The target is a zinc-ribbon 15 domain-containing protein.

Target sequence: MIFIGSIAQGQKDLGFIQTLICKKCGRYSSVSVFMVYTYFSFFFIPLFKWGKKYYAVSNCCQTTFSIPDEIGKAIARGEAVTLREDDLEIVGTSVSYAHCPDCGFLLSSEYTYCPKCGRKL

Starting nanobody sequence: EVQLVESGGGVVQPGGSLRLSCAASGFLFILFMMSWVRQAPGKGPEWVSAINGIEGKTYYADSVKGRFTISRDNSKNTLYLQMNSLRPEDTALYYCAKDTGNEDQGGSDISSQGTLVTVSS

In silico complex, binder last:
Amino acid sequence: MIFIGSIAQGQKDLGFIQTLICKKCGRYSSVSVFMVYTYFSFFFIPLFKWGKKYYAVSNCCQTTFSIPDEIGKAIARGEAVTLREDDLEIVGTSVSYAHCPDCGFLLSSEYTYCPKCGRKL
Amino acid sequence: EVQLVESGGGVVQPGGSLRLSCAASGFLFILFMMSWVRQAPGKGPEWVSAINGIEGKTYYADSVKGRFTISRDNSKNTLYLQMNSLRPEDTALYYCAKDTGNEDQGGSDISSQGTLVTVSS
């Protein structure tokens, strides 16, 4: 910790869900949109916020996409918005499982496949 | 459920190096700021370093700046701390922490065990 201040992150689910064909895996699925920002706290009181960015996460493969700031702001205001394939740019993939979703085997973060049942992770 | 498991601690002489790892699961790792916190014997917890998820911006406490390097591998859901030029005052139990993402609640999900780093001749 900084002795008199700290840097932290805030996230806000914007409540926006849209069905689409996932750009990563090709399945018909949905995305949920989040806003992420950085803030400075002084004695645990948030004083300054910056670096607002908007992301979509697919429900099929947990891929994270970046969204243009203007579209993300429109979603945050509650405006009627349709995300297009060109609006989504892949920035990350997949949640790590503590246990294999198929067989329950306890997993290590370095596994690409479950060593018990062979499921790709 | 959020799980954070550290490894890489040990006993080293002053001037030595260690690399800590933290395996993360149960959340969308790329969306969260991750940090290292340490607690020396008989002292309160001290924030050491943080790294944001997508952009990879890094922050360091003055006491470790220039000696420690935080990094993350979002494809493996793993957080790292490269510790160089270690000093006896770096002796502590090191924990990785996931920011809650909620400025109103603050706080972090911290691993239950940590990994011990001892720097002594």

All structures and outcomes described here are computed predictions, and none has been checked by experiment.

## Candidate 1: I30N

Swapping the binder's I30 for asparagine is predicted to destabilize the complex. The isoleucine only grazes target V91 and G92, and the variant cannot be placed reliably, so a preference for a nonpolar side chain is a tentative inference. The starting design remains the parent sequence, which changes only when a candidate outranks it.

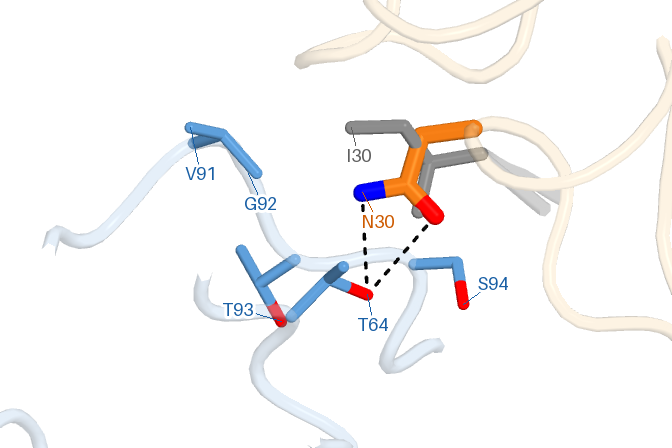
I30N near target V91, G92 and T64, with the old side chain gray, the new one orange and target residues blue. These views use one predicted model apiece and draw its polar contacts as dashes; the text counts only contacts that most of the models share.

## Candidate 2: G101L

G101L ranks lower than the parent sequence. Binder G101 forms a backbone-to-backbone hydrogen bond with target Q11. The variant has no dependable model, but a leucine side chain may crowd this close approach of the two chains.

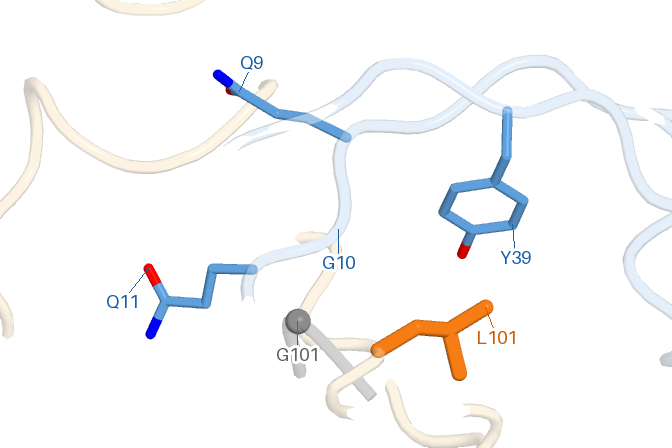
G101L beside target Q9, G10, Q11 and Y39.

## Candidate 3: G101R

With G101R, predicted binding is also weaker, and the binder's placement is uncertain. Arginine and leucine differ in charge but share bulk, suggesting that the backbone bond to target Q11 benefits from glycine's small size or flexibility.

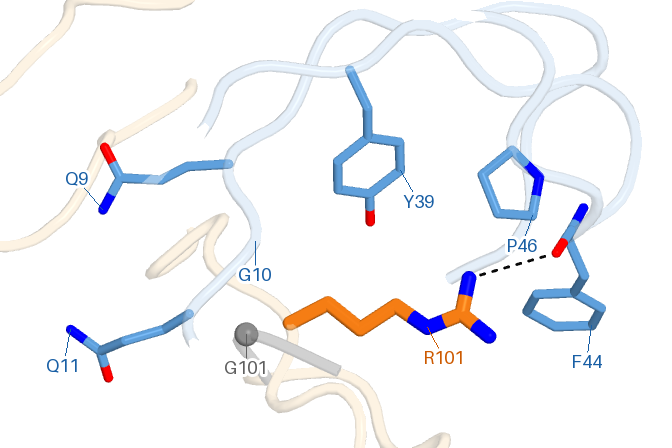
G101R with target Q11, Y39, F44 and P46.

## Candidate 4: Y59F

The Y59F swap is predicted to be harmful. Binder Y59 rests against target I7, and phenylalanine keeps the ring while removing the hydroxyl. That hydroxyl has no identified hydrogen bond to the target and the variant's pose is unreliable, so the contacts leave this result unexplained.

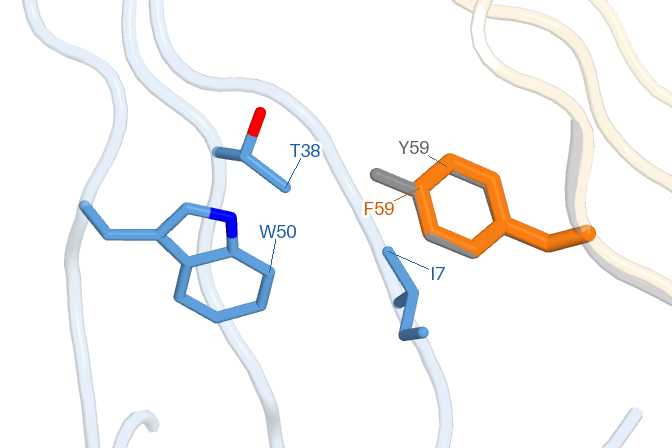
Y59F laid onto the parent's pose, with target I7, T38 and W50.

## Candidate 5: E103V

The modelled interaction gets much weaker with E103V. Binder E103 forms a salt bridge with target K49, hydrogen-bonds to target Y37, and lies against target Y37, Y39 and P46. Valine is shorter and can make neither polar contact, which probably explains the large loss, although its own contacts cannot be assigned.

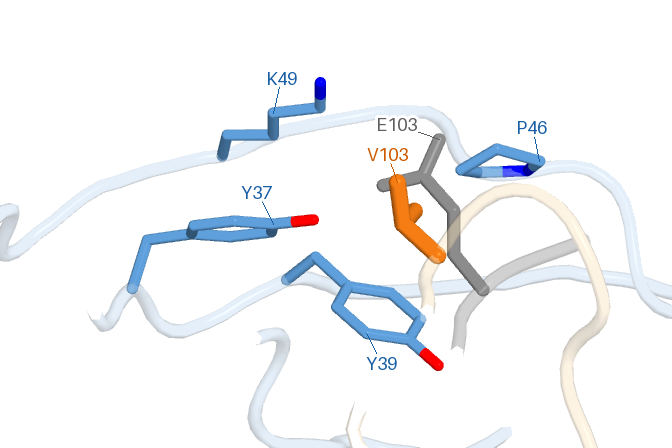
E103V among target Y37, Y39, P46 and K49.

## Candidate 6: D99G

D99G is predicted to destabilize the complex. Binder D99 sits against target A8 and Q9 and hydrogen-bonds to the latter's backbone. No trustworthy pose emerges for the variant, but deleting the side chain presumably sacrifices that bond and may loosen the binder's loop.

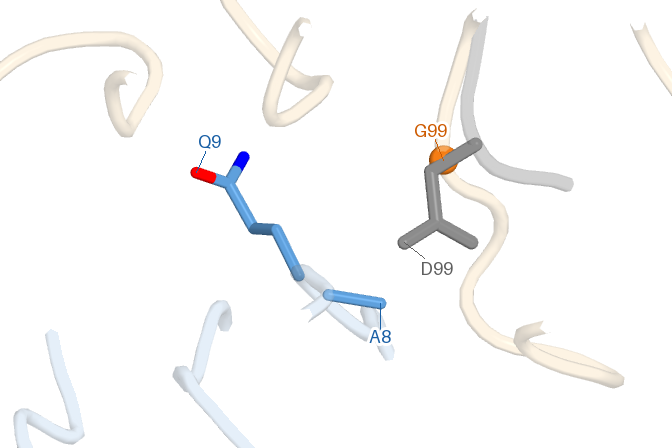
D99G next to target A8 and Q9.

## Candidate 7: N102I

N102I ranks far lower than the parent sequence. Binder N102 only brushes target Q9 and Y39, too little to explain the drop, and the variant's placement is unresolved. A branched, nonpolar residue might distort the loop that positions the binder's G101 and E103.

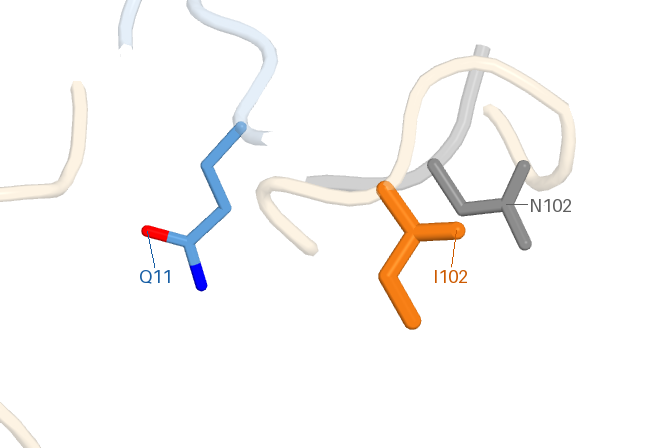
N102I near target Q11.

## Candidate 8: N52D

N52D is predicted to be harmless, ranking about level with the parent sequence. Both side chains make only marginal contact with target Q9, so the added charge seems to matter little. Binder L31 loses its backbone hydrogen bond to that glutamine, with no clear net cost. The swap is not kept.

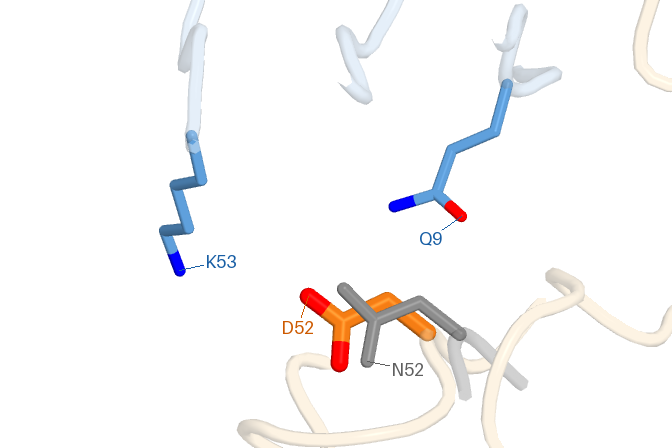
N52D with target Q9 and K53.

## Candidate 9: F32L

Predicted binding weakens with F32L. Binder F32 has only glancing contact with target Q9 and Q11, and the leucine variant yields no reliable pose. Direct contacts explain little, though the flat ring may help shape the binder's own loop.

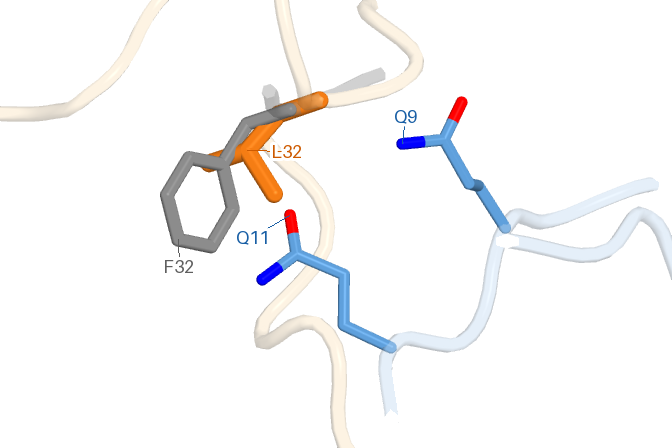
F32L beside target Q9 and Q11.

## Candidate 10: I54V

I54V is predicted to stabilize the complex. Valine is one carbon smaller yet keeps isoleucine's contacts with target Y55 and V91. Meanwhile, binder I30 settles against target V91 and binder L31 against target Y55, suggesting that the trimmed side chain lets its neighbors approach. This candidate becomes the parent sequence.

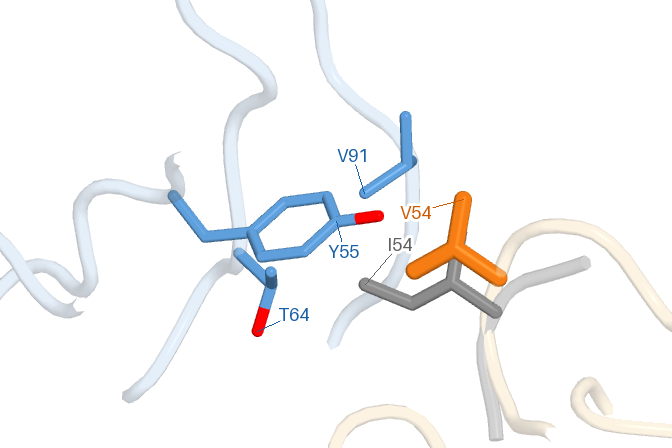
I54V with target Y55, T64 and V91.

## Candidate 11: F32H

Adding F32H makes the modelled interaction stronger. In the current parent, binder F32 lies against target Q11, whereas histidine only skims target Q9 and Q11. Elsewhere, binder Y59 gains contact with target T38 and binder D99 gains a hydrogen bond to target Q9, while binder S25 loses its contacts with target S96, Y97 and A98.

The benefit therefore looks indirect. Histidine, unlike leucine, keeps a flat ring, and its polarity may suit the nearby glutamines. The parent sequence now carries I54V and F32H.

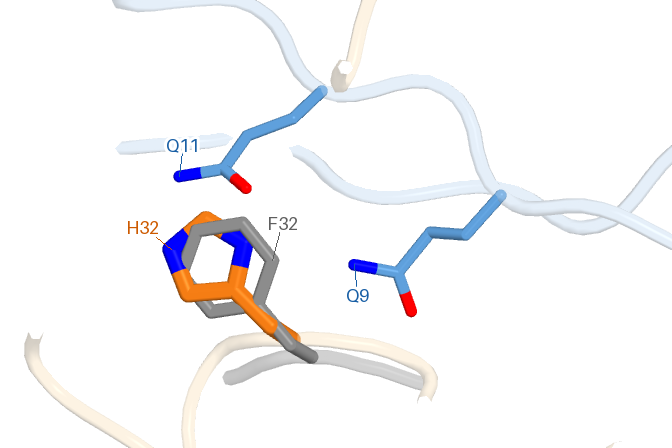
F32H beside target Q9 and Q11.

## Candidate 12: S108F

S108F ranks higher than the parent sequence. Serine has no consistent contact with the target, while phenylalanine reaches target F3, S6 and A8. Covering this partly nonpolar patch with a large ring is the likely benefit. Binder L28 also gains contact with target V95, and binder M33 loses contact with target I7. S108F joins the parent sequence.

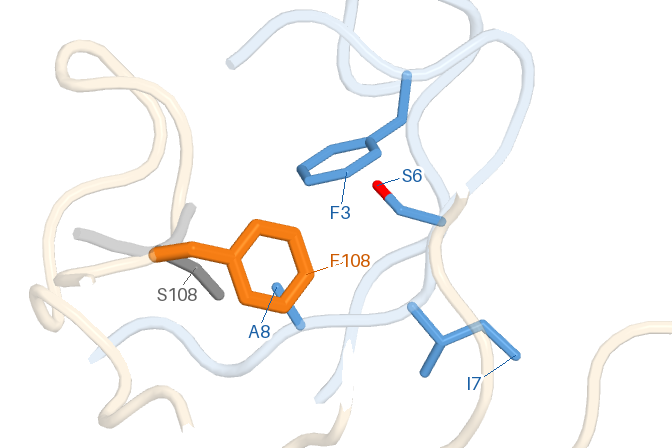
S108F with target F3, S6, I7 and A8.

## Candidate 13: M33L

M33L leaves predicted binding essentially unchanged. Leucine meets target A8 and Q9 as methionine does, so it appears to be an adequate nonpolar substitute, even though binder F108 loses touch with target F3 and S6. The parent sequence keeps methionine.

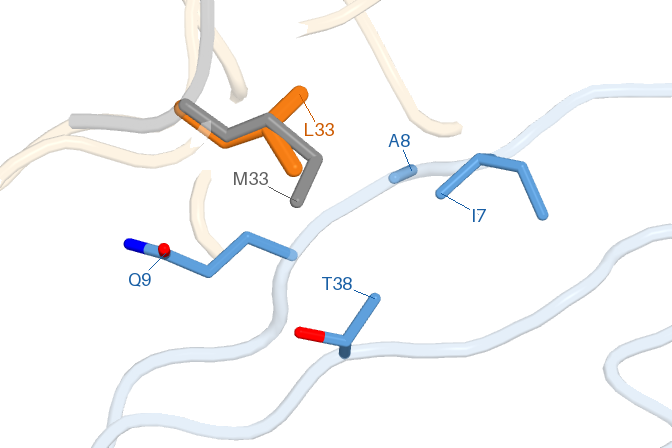
M33L near target I7, A8, Q9 and T38.

## Candidate 14: I30N

On the updated parent sequence, I30N is again predicted to be harmful. Isoleucine's packing against target G92 gives way to a hydrogen bond with the backbone of target V91. Binder L28 moves from target V57 and V95 to target T64 and G92, binder L31 gains target F34, and binder V54 loses target V91. The new bond apparently does not repay the disturbed nonpolar packing.

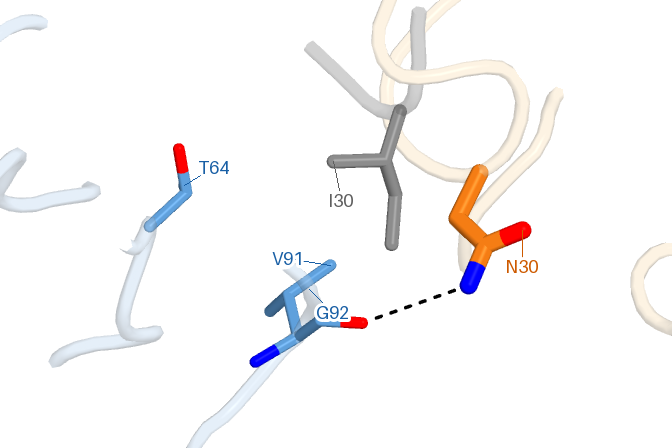
I30N with target T64, V91 and G92.

## Candidate 15: G101T

G101T weakens the modelled interaction. Threonine stays at the edge of target Q11 without glycine's backbone hydrogen bond. Binder E103 also loses its hydrogen bond to target Y37 and its packing against target Y39 and P46. New contacts, from binder S25 to target A98 and from the binder's G107 backbone to target Y39, do not appear to compensate. All three replacements suggest that this loop needs glycine's compactness or backbone freedom.

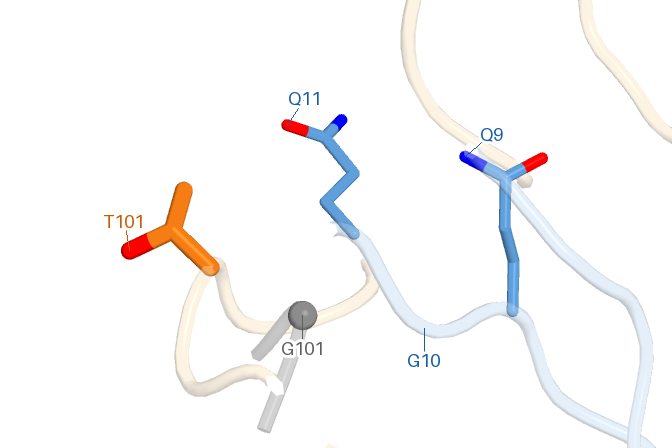
G101T beside target Q9, G10 and Q11.

## Candidate 16: Y59Q

Predicted binding is weaker with Y59Q. Binder Y59 now spans target I7, T38 and W50, whereas glutamine scarcely reaches the first of these. The binder shifts, gaining contacts with target F34 and V36 but losing some with target V95, G92 and F3. Taken with Y59F, this suggests that both the ring and the hydroxyl matter.

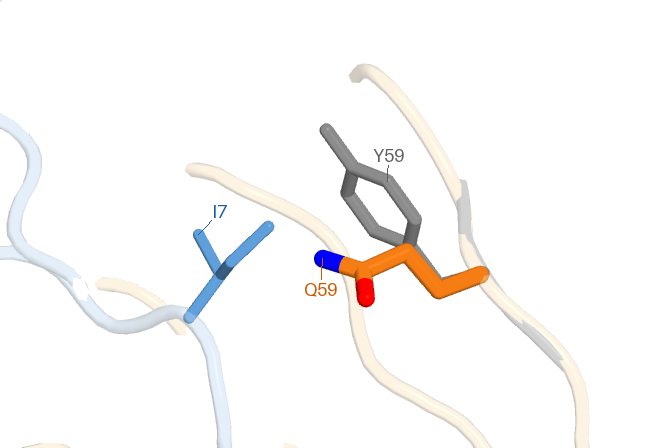
Y59Q near target I7, with the old binder laid onto the new pose.

## Candidate 17: M33I

M33I ranks lower than the parent sequence. Isoleucine preserves the contacts with target A8 and Q9, but binder Y59 loses target T38, and binder F108 trades target F3 and S6 for target I7. Since leucine is tolerated despite similar losses at binder F108, the cost may come from branching next to the backbone, which could disturb binder Y59.

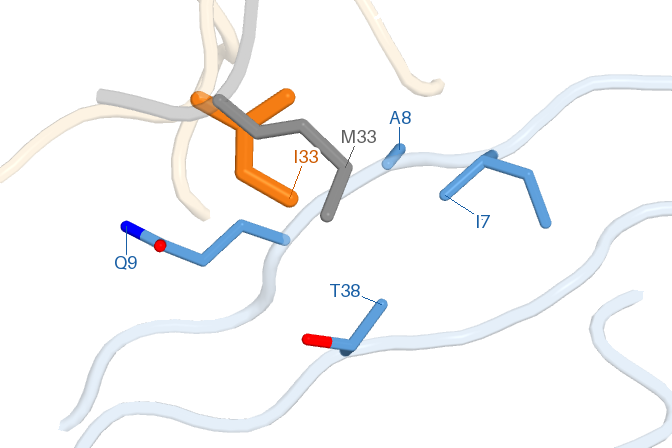
M33I near target I7, A8, Q9 and T38.

## Candidate 18: L31R

L31R is predicted to destabilize the complex. The backbone hydrogen bond to target Q9 survives, but arginine lies against target F34 and T64 instead of target Y55, and binder L28 loses target V57. A long, charged side chain probably fits this largely nonpolar surface less well than leucine.

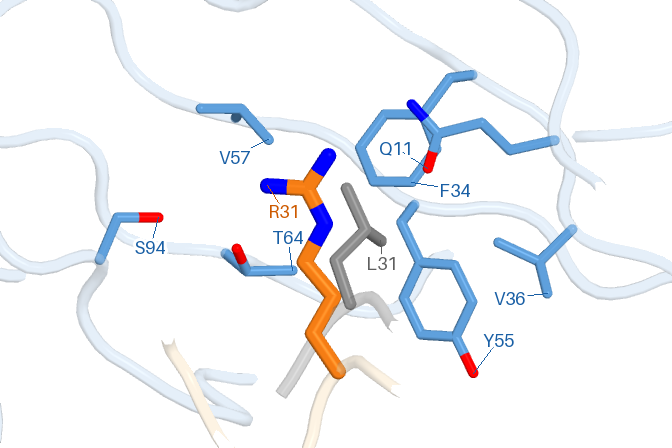
L31R among target F34, Y55, V57 and T64.

## What this target wants from a binder

The best design is candidate 12, which carries I54V, F32H and S108F. It ranks far higher than the start, and its interface is modelled with confidence.

Final sequence: EVQLVESGGGVVQPGGSLRLSCAASGFLFILHMMSWVRQAPGKGPEWVSAINGVEGKTYYADSVKGRFTISRDNSKNTLYLQMNSLRPEDTALYYCAKDTGNEDQGGFDISSQGTLVTVSS

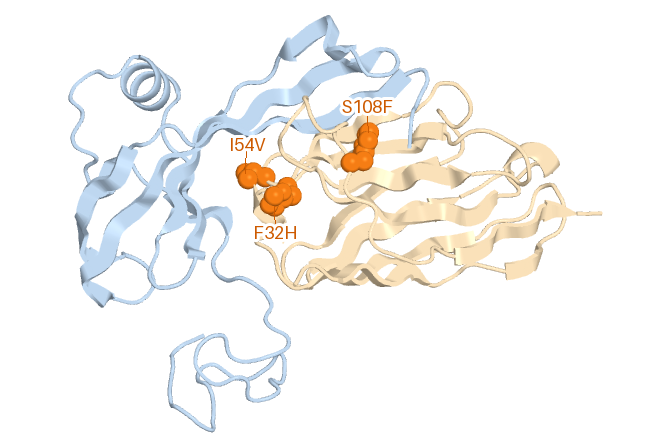
The final complex, with the target pale blue, the binder pale orange and the side chains changed by F32H, I54V and S108F as orange spheres.

The predictions favor a precise polar fit along the binder's longest binding loop: aspartate at 99 to hydrogen-bond with target Q9, glycine at 101 to pair with the backbone of target Q11, and glutamate at 103 to engage target Y37 and K49. They also favor keeping binder N102 and placing histidine at 32, although both make little direct contact.

Around these, the models prefer nonpolar and aromatic side chains of the appropriate shape. These are isoleucine at binder position 30, leucine at 31 and the compact valine at 54 for the surface around target Y55, V91 and G92; methionine or leucine at 33 against target A8 and Q9; tyrosine at 59 across target I7, T38 and W50; and phenylalanine at 108 over target F3, S6 and A8.

On the binder, the predictions argue against adding a side chain at 101, removing the acidic groups at 99 and 103, introducing isoleucine at 33 or 102, giving up the ring at 32, or trading the packing residues at 30, 31 and 59 for polar or charged ones.